Side-chain edits in a minibinder for an IraD/Gp25-like protein

The target is an IraD/Gp25-like domain-containing protein from Gammaproteobacteria, and the sequence used here may be a single domain of it. The site centres on a helix running through Asp57 to Ala69 and a strand running through His82 to Leu86, together with neighbouring loops. All structures and binding effects described here come from computation, and none is a measurement.

Target sequence: MAAGMNESNGAMITGLAELKQRIQRCLRTRKGTLPLRPLFGSNLPELIDAKMTPGFDVDVYAEVAATLAEPANEFRDEFTLHRSYLEIDGHNTVITLEGEYLISGEPVTLEGVRPWA

Starting binder, 66 residues: SGFYSLLELVDALVSDESKHPLVVRLARRFKAAGLIKYVRTVLDYVREHSDDQELIRKVREVYEAN

The two are predicted to dock like this:
């Protein structure tokens, strides 16, 4: 049976793209700035001025993990984080997230997550 | 600055004695975020892979704090 396009694969690809966008928006959002969801967001915006301190990598790793696990952010039933790859290069910060997409049970990699504009 | 899974990060920090304060910092951040299983993972790794009793004690105190 030849593999054609199937709607399940298309729906998963769209779901992952939407998940990535939601994660990126969440990481960029300081908690308290969305009036209808005051607990949505992360503490990453507060870390941007700490780039010159020892342990910045540790702080970013911990905050990404905390943001994904926070019930108010609503990722706990969609994605389990296994690994983070963080590149911090002056004005460019790019995160790659490896984990499990819980809706499909598949391992996935979310590349190009940019937690600061 | 690339990095790793949690255990790979902890191993890199434990392997460099000058970075042991960062292991404790990591555990404290997880504790403050309510990620008790992550704190336990750090504690178990340090107990298993380090002879530094002061590091072990500090991470244990983070895990046990209320």
């Amino acid at each position: 049976m030849a593999a054609g396009m199937n709607e399940s694969n298309g729906a998963m690809i769209t779901g992952l793209a939407e998940l990535k966008q939601r994660i990126q928006r969440c990481l960029r959002t300081r908690k308290g700035t969305l009036p209808l969801r005051p607990l949505f967001g992360s503490n990453l915006p507060e870390l941007i001025d700490a780039k010159m301190t020892p342990g910045f990598d540790v702080d970013v790793y911990a905050e990404v993990a905390a943001t994904l696990a926070e019930p108010a952010n609503e990722f706990r039933d969609e994605f389990t984080l296994h690994r983070s790859y963080l590149e911090i290069d002056g004005h460019n910060t790019v995160i790659t997230l490896e984990g499990e997409y819980l809706i499909s049970g598949e391992p996935v990699t979310l590349e190009g997550v940019r937690p600061w504009a | 600055s690339g990095f790793y899974s949690l255990l790979e990060l902890v191993d890199a920090l434990v392997s460099d004695e000058s970075k042991h304060p960062l292991v404790v910092r990591l555990a404290r951040r997880f504790k403050a975020a309510g990620l008790i299983k992550y704190v336990r993972t750090v504690l178990d790794y340090v107990r298993e892979h380090s002879d530094d009793q002061e590091l072990i004690r500090k991470v244990r105190e983070v895990y046990e704090a209320n």

The binder's N-terminal loop pairs backbone to backbone with the target strand, while its first two helices, the following loop and part of its third helix cover the target helix. Each candidate is made from, and compared with, the baseline, meaning the best design up to that point.

The first candidate is p.Phe3Gln, in the N-terminal loop, where the phenylalanine rests against the target's Tyr85. The edit likely makes the binder looser than the baseline. Gln3 only grazes the target's Leu86 and Glu87, which suggests that a flexible amide is a poor substitute for an aromatic ring on this strand. Phe3 stays.

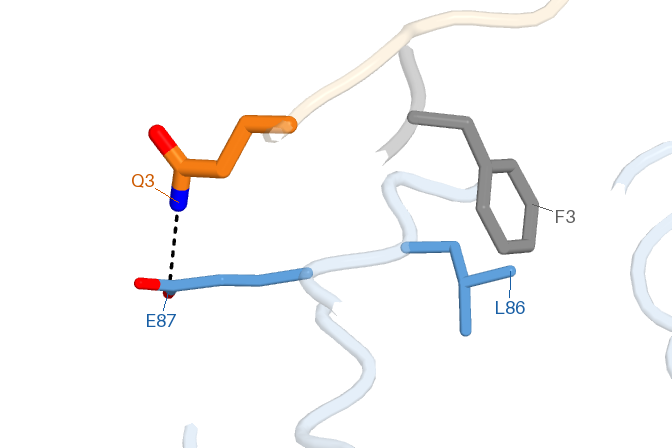
The p.Phe3Gln site near target Leu86 and Glu87, with the old binder laid onto the new pose, the old side chain in gray, the new one in orange and target residues in blue. Each close-up shows one of several predicted models, with close polar atoms joined by dashes; the discussion ignores those that don't recur across predictions.

The edit p.Leu35Ile falls in the loop after helix 2, where the leucine contacts the target's Ala65 and Ala66. The predicted verdict is a gain. Ile35 lies against Ala66 and Ala69. Elsewhere in the binder, Leu26 gains contact with target Ala62, Phe30 reaches Ala65 and Arg25 hydrogen-bonds to the Pro54 backbone, although Ser5 leaves Arg83. The β-branched side chain may let helix 2 settle more closely on this alanine-rich face. The candidate becomes the baseline.

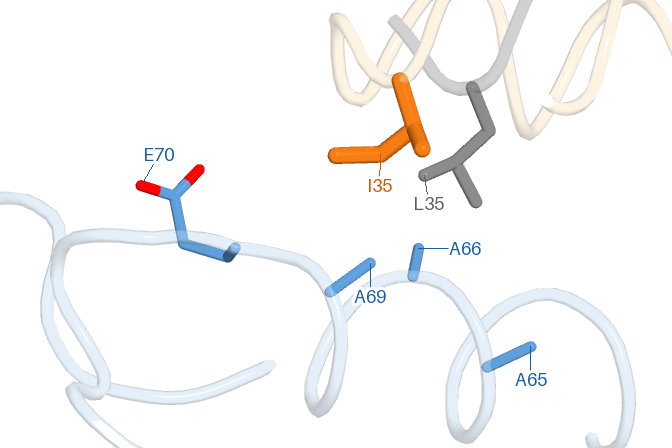
The p.Leu35Ile site with target Ala65, Ala66, Ala69 and Glu70.

In p.Ser1Trp, the edited residue is the binder's first, a serine that only brushes the target's Tyr85 and Leu86. Per the model, the edit probably lowers affinity sharply. Trp1 does make contact with target Asp57, Leu86 and Ile88, so the contacts do not explain the loss, though a large, rigid ring may be awkward to accommodate here. The edit is dropped.

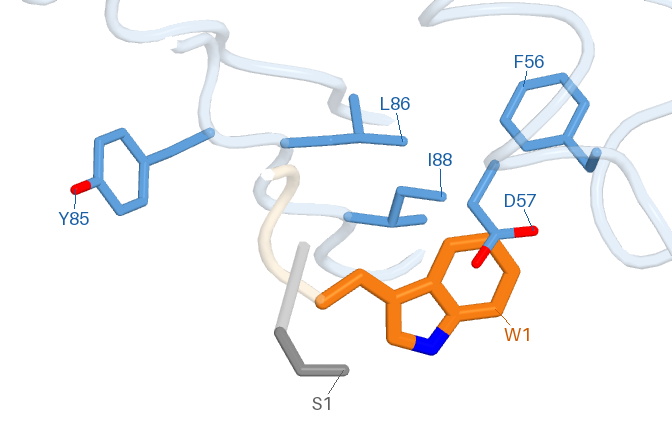
The p.Ser1Trp site with target Phe56, Asp57, Tyr85, Leu86 and Ile88.

Next, p.Tyr38Asp replaces a helix 3 tyrosine that lies over the target's Ala65 and Ala69. The variant's predicted affinity sinks below the baseline. Asp38 makes no lasting contact, and the binder's Arg25, Leu26 and Phe30 lose their contacts with target Pro54, Ala62 and Ala66, respectively. A short, charged side chain presumably cannot cover this nonpolar patch as the ring does. Tyr38 is retained.

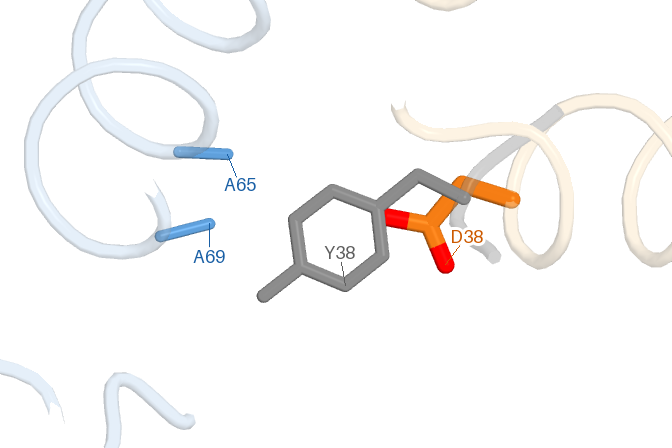
The p.Tyr38Asp site with target Ala65 and Ala69.

The candidate p.Ser1Thr adds a methyl group to the terminal serine, which is in glancing contact with the target's Tyr85 and Leu86. This likely leaves the binder neither tighter nor looser. Thr1 skims the same residues, consistent with a modest change at the edge of the interface. The baseline is unchanged.

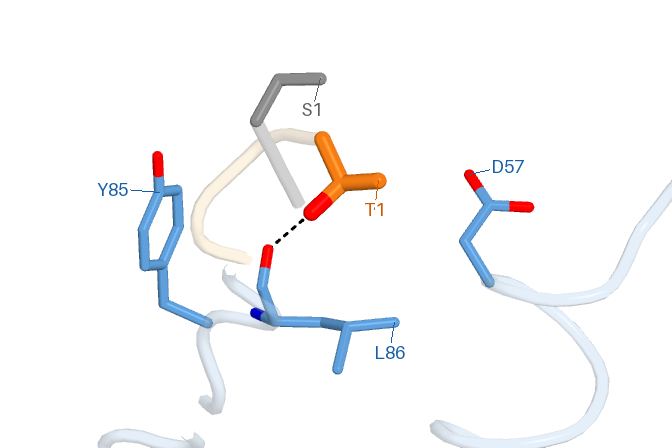
The p.Ser1Thr site with target Asp57, Tyr85 and Leu86.

In helix 2, p.Arg29Trp replaces an arginine that contacts the target's Ala62 and forms a salt bridge with Asp59. The computed verdict is a heavy loss. The variant cannot be placed reliably on the target, so no new contacts can be assigned. Losing the positive charge beside Asp59 is a plausible cause, and the ring's bulk may add to it. Arg29 stays.

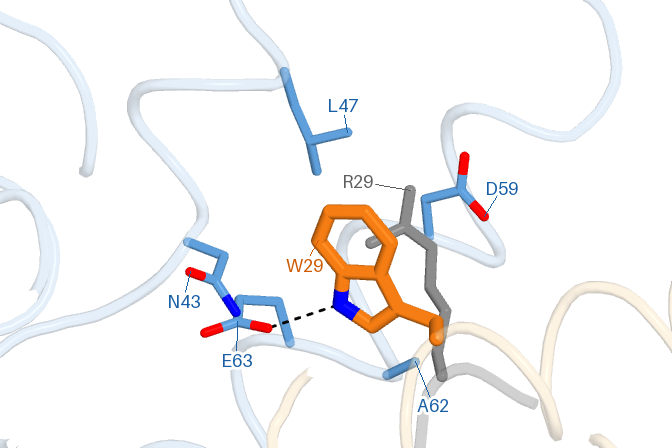
The p.Arg29Trp site with target Asn43, Leu47, Asp59, Ala62 and Glu63.

The edit p.Tyr38Arg returns to the tyrosine covering the target's Ala65 and Ala69. Per the model, it probably reduces affinity. Arg38 only grazes target Tyr61, Ala65 and Leu81. The binder's Ser1 and Leu22 pick up contacts, but Ile35 leaves target Ala69, Phe30 leaves Ala66 and Arg25 loses its bond to Pro54. Since both charges fare worse at position 38, the patch seems to prefer a broad, uncharged surface. The edit is not kept.

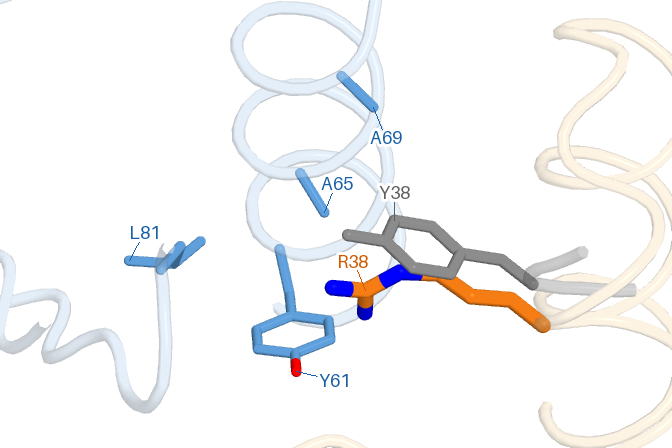
The p.Tyr38Arg site with target Tyr61, Ala65, Ala69 and Leu81.

The candidate p.Ala32Lys alters a helix 2 alanine that has no persistent contact with the target. Its predicted affinity rises above the baseline. Lys32 has no persistent contact either, so direct interactions do not account for the gain. Longer-range attraction to acidic target residues is one possibility. The lysine joins Ile35 in the baseline.

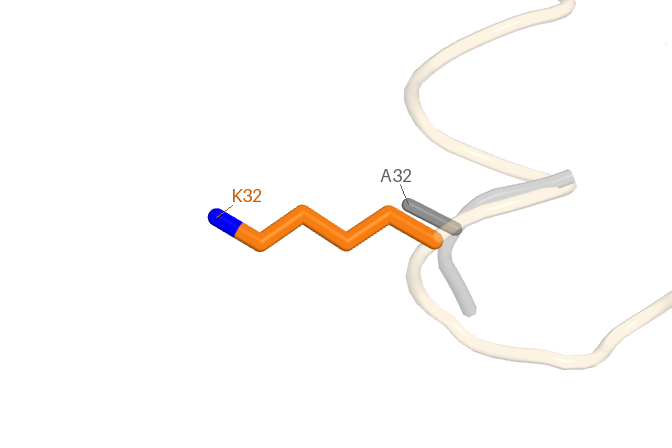
The p.Ala32Lys site, with no target residue close enough to be drawn.

With p.Phe3His, the edit concerns a ring that in the present baseline contacts the target's Arg83, Ser84, Tyr85 and Glu98. It likely makes the binder much looser. His3 keeps contact with Tyr85 and hydrogen-bonds to Glu98, but no longer lies against Arg83 or Ser84. Taken with the glutamine result, this suggests that the strand favors a broad hydrophobic ring over a polar group, even one that finds a hydrogen bond. Phe3 is retained.

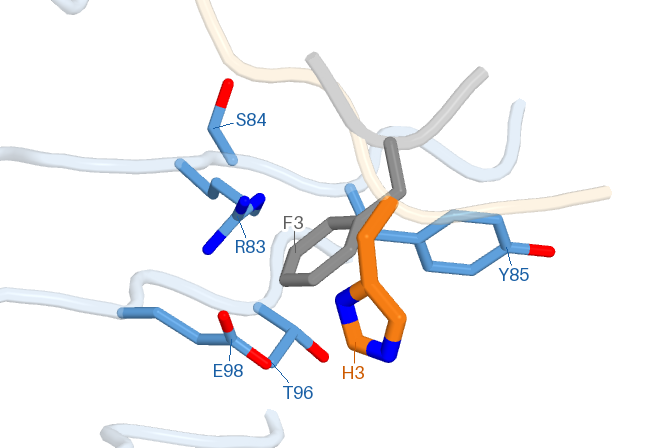
The p.Phe3His site with target Arg83, Ser84, Tyr85, Thr96 and Glu98.

The neighbouring edit p.Tyr4Arg changes a residue whose backbone hydrogen-bonds to the target's Tyr61 and pairs with the backbone of Ser84. The predicted verdict is a large loss. Arg4 loses these bonds and merely brushes Ser84 and Tyr85. Binder Ser5 replaces Phe3 against target Arg83, while Arg25 and Phe30 lose their contacts with Pro54 and Ala66. Arginine has the same backbone groups, so the tyrosine side chain may be what holds the loop in position for pairing. The baseline stands.

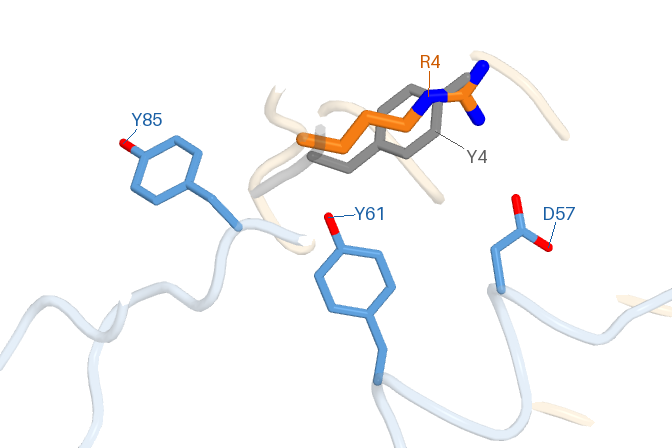
The p.Tyr4Arg site with target Asp57, Tyr61 and Tyr85, with the old binder laid onto the new pose.

In helix 1, p.Leu9His replaces a leucine that sits against the target's Tyr61. Per the model, the edit probably lowers affinity substantially. His9 still touches Tyr61, so the contacts alone do not explain the result. Burying a polar imidazole in place of an aliphatic side chain may be costly. Leu9 stays.

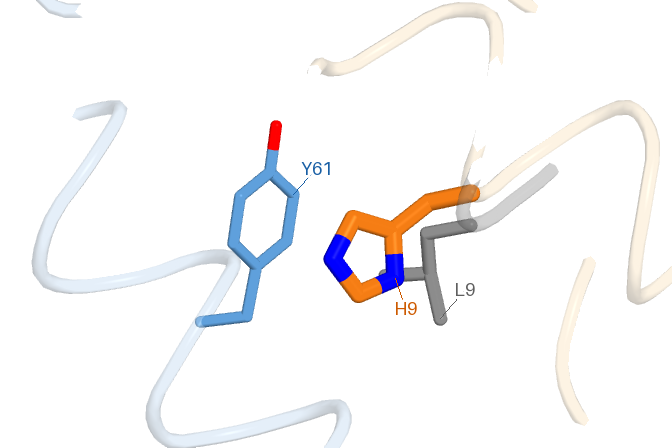
The p.Leu9His site with target Tyr61.

The edit p.Arg25Gln concerns a helix 2 arginine that forms a salt bridge with the target's Asp59 and hydrogen-bonds to Thr53 and the Pro54 backbone. The variant's affinity probably climbs above the baseline. Gln25 lies against Asp59, hydrogen-bonding to it and to the Gly55 backbone. The binder's Lys32 now forms a salt bridge with target Glu46, and Arg29 keeps its salt bridge to Asp59 while losing its packing against that residue. A shorter, neutral amide may satisfy this polar spot without crowding a second positive charge beside Arg29. The edit is carried forward with Lys32 and Ile35.

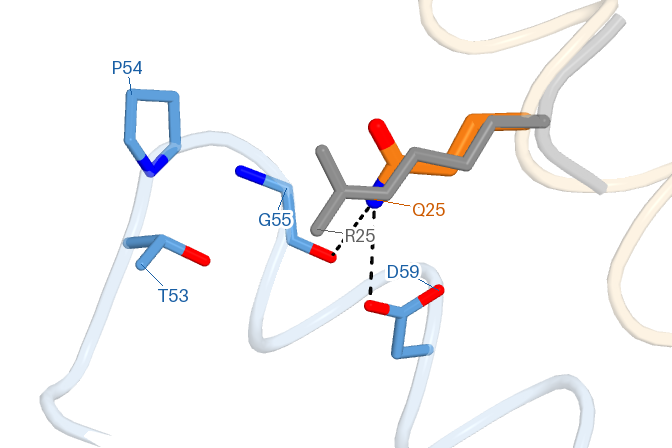
The p.Arg25Gln site with target Thr53, Pro54, Gly55 and Asp59.

The candidate p.Ser1Leu revisits the terminal serine, now in marginal contact with the target's Asp57, Leu86 and Ile88. The binder is likely neither tighter nor looser for it. The Leu1 backbone hydrogen-bonds to target Tyr85, and binder Phe3 gains contact with Thr96, without evident benefit. The terminus appears to tolerate small and medium side chains, though not tryptophan. Ser1 remains.

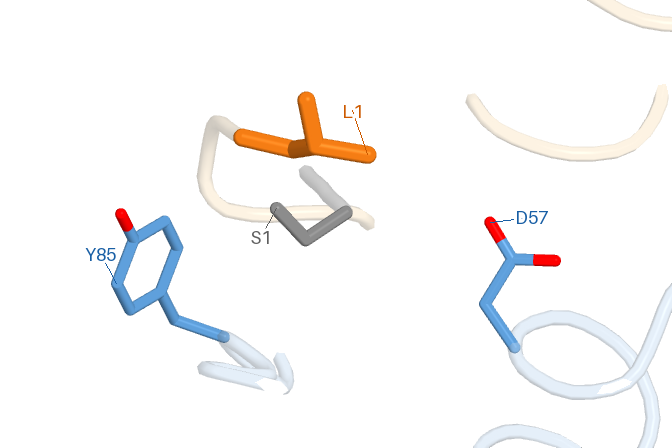
The p.Ser1Leu site with target Asp57 and Tyr85, with the old binder laid onto the new pose.

The edit p.Arg29Glu reverses the charge of the arginine that bridges to the target's Asp59 and now contacts Leu47 and Ala62. The computed verdict is a severe loss. As with tryptophan, no dependable binding arrangement emerges. Both replacements remove the salt bridge, which points to its importance, and glutamate probably also repels Asp59 and nearby Glu63. Arg29 is kept.

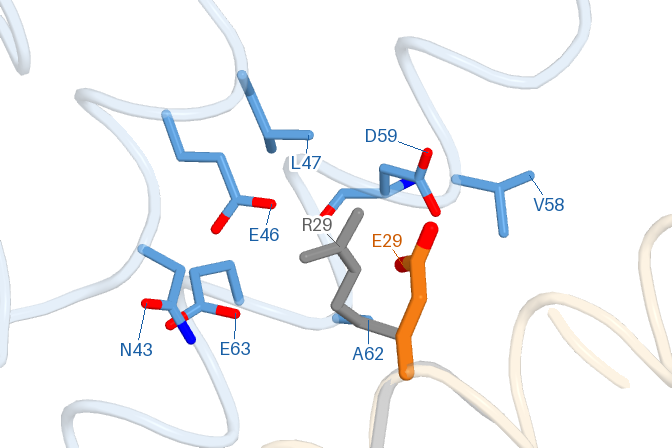
The p.Arg29Glu variant laid onto the earlier design's pose, with target Asn43, Glu46, Leu47, Val58, Asp59, Ala62 and Glu63.

Also in helix 2, p.Phe30Leu replaces a ring that spans the target's Ala62, Ala65 and Ala66. Per the model, affinity probably falls steeply. Leu30 reaches only Ala62. The binder's Ala33, Arg29 and Ser5 gain contacts, but Leu26 leaves target Ala62, Phe3 leaves Ser84 and Gln25 loses its bond to Gly55. The small alanines probably leave a space that phenylalanine fills and leucine cannot. The edit is discarded.

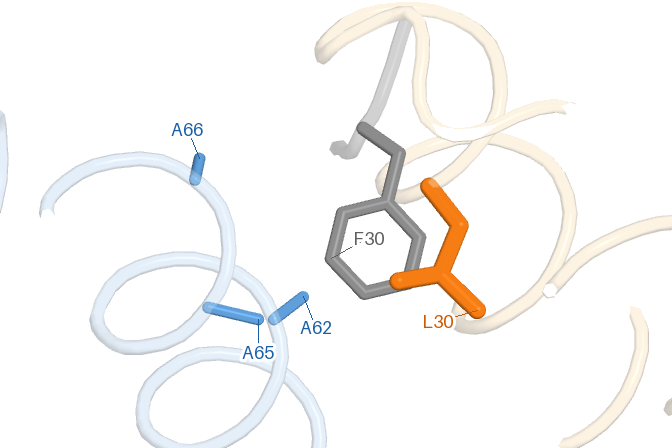
The p.Phe30Leu site with target Ala62, Ala65 and Ala66.

In helix 1, p.Glu8Lys changes a glutamate that forms a salt bridge with the target's Arg83. The variant's predicted affinity drops far below the baseline. Lys8 finds no stable partner, and binder Phe3 loses contact with target Arg83, Ser84 and Glu98. Replacing attraction with repulsion probably unsettles the adjacent loop as well. Glu8 stays.

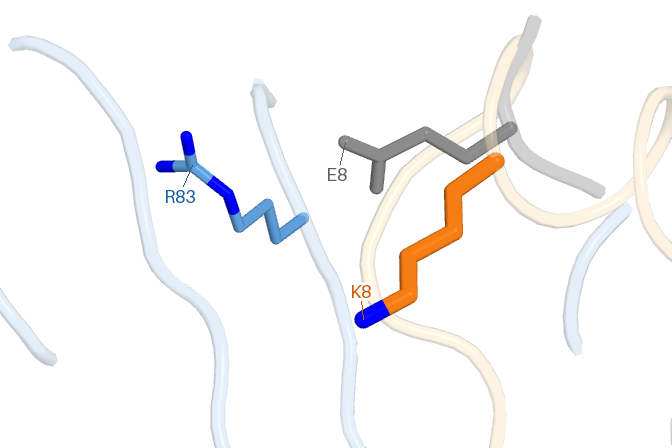
The p.Glu8Lys site with target Arg83.

The best design overall is p.Arg25Gln/p.Ala32Lys/p.Leu35Ile. It is predicted to bind far better than the starting design, and its interface is modelled with confidence.

Final binder: SGFYSLLELVDALVSDESKHPLVVQLARRFKKAGIIKYVRTVLDYVREHSDDQELIRKVREVYEAN

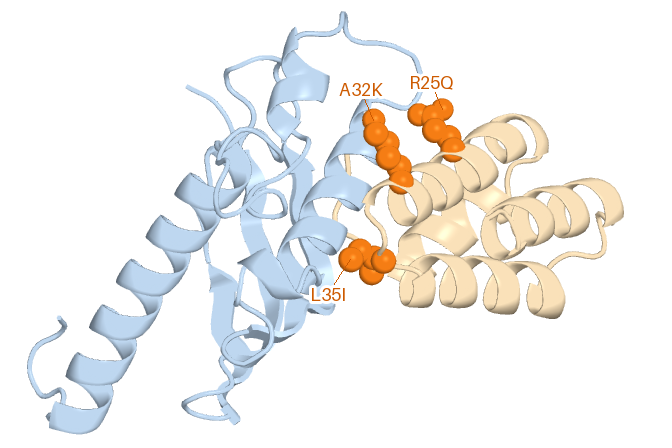
The whole final complex, with the target in pale blue, the binder in pale orange and the side chains that differ from the start as orange spheres.

The predictions favor a binder that covers the nonpolar face of the target helix with well-fitted side chains. Phe30, Ile35 and Tyr38 lie over the target's Ala62, Ala65, Ala66 and Ala69, and Leu9 meets Tyr61. The binder's Leu13, Leu22 and Leu26 also contact target Val58, but their contribution is untested. Along the target strand, the predictions favor a hydrophobic aromatic ring at binder position 3, and tyrosine at position 4, whose backbone pairs with Ser84.

Around this core, the favored design matches charges locally, with binder Glu8 facing target Arg83 and Arg29 facing Asp59. Lys32 is also favored, although its gain appears before any salt bridge to target Glu46 does, and neutral glutamine is preferred to arginine at position 25. The changes predicted to weaken binding are charge reversal at position 8 or 29, tryptophan at 1 or 29, leucine in place of the ring at 30, and the polar or charged replacements tried at 3, 4, 9 and 38.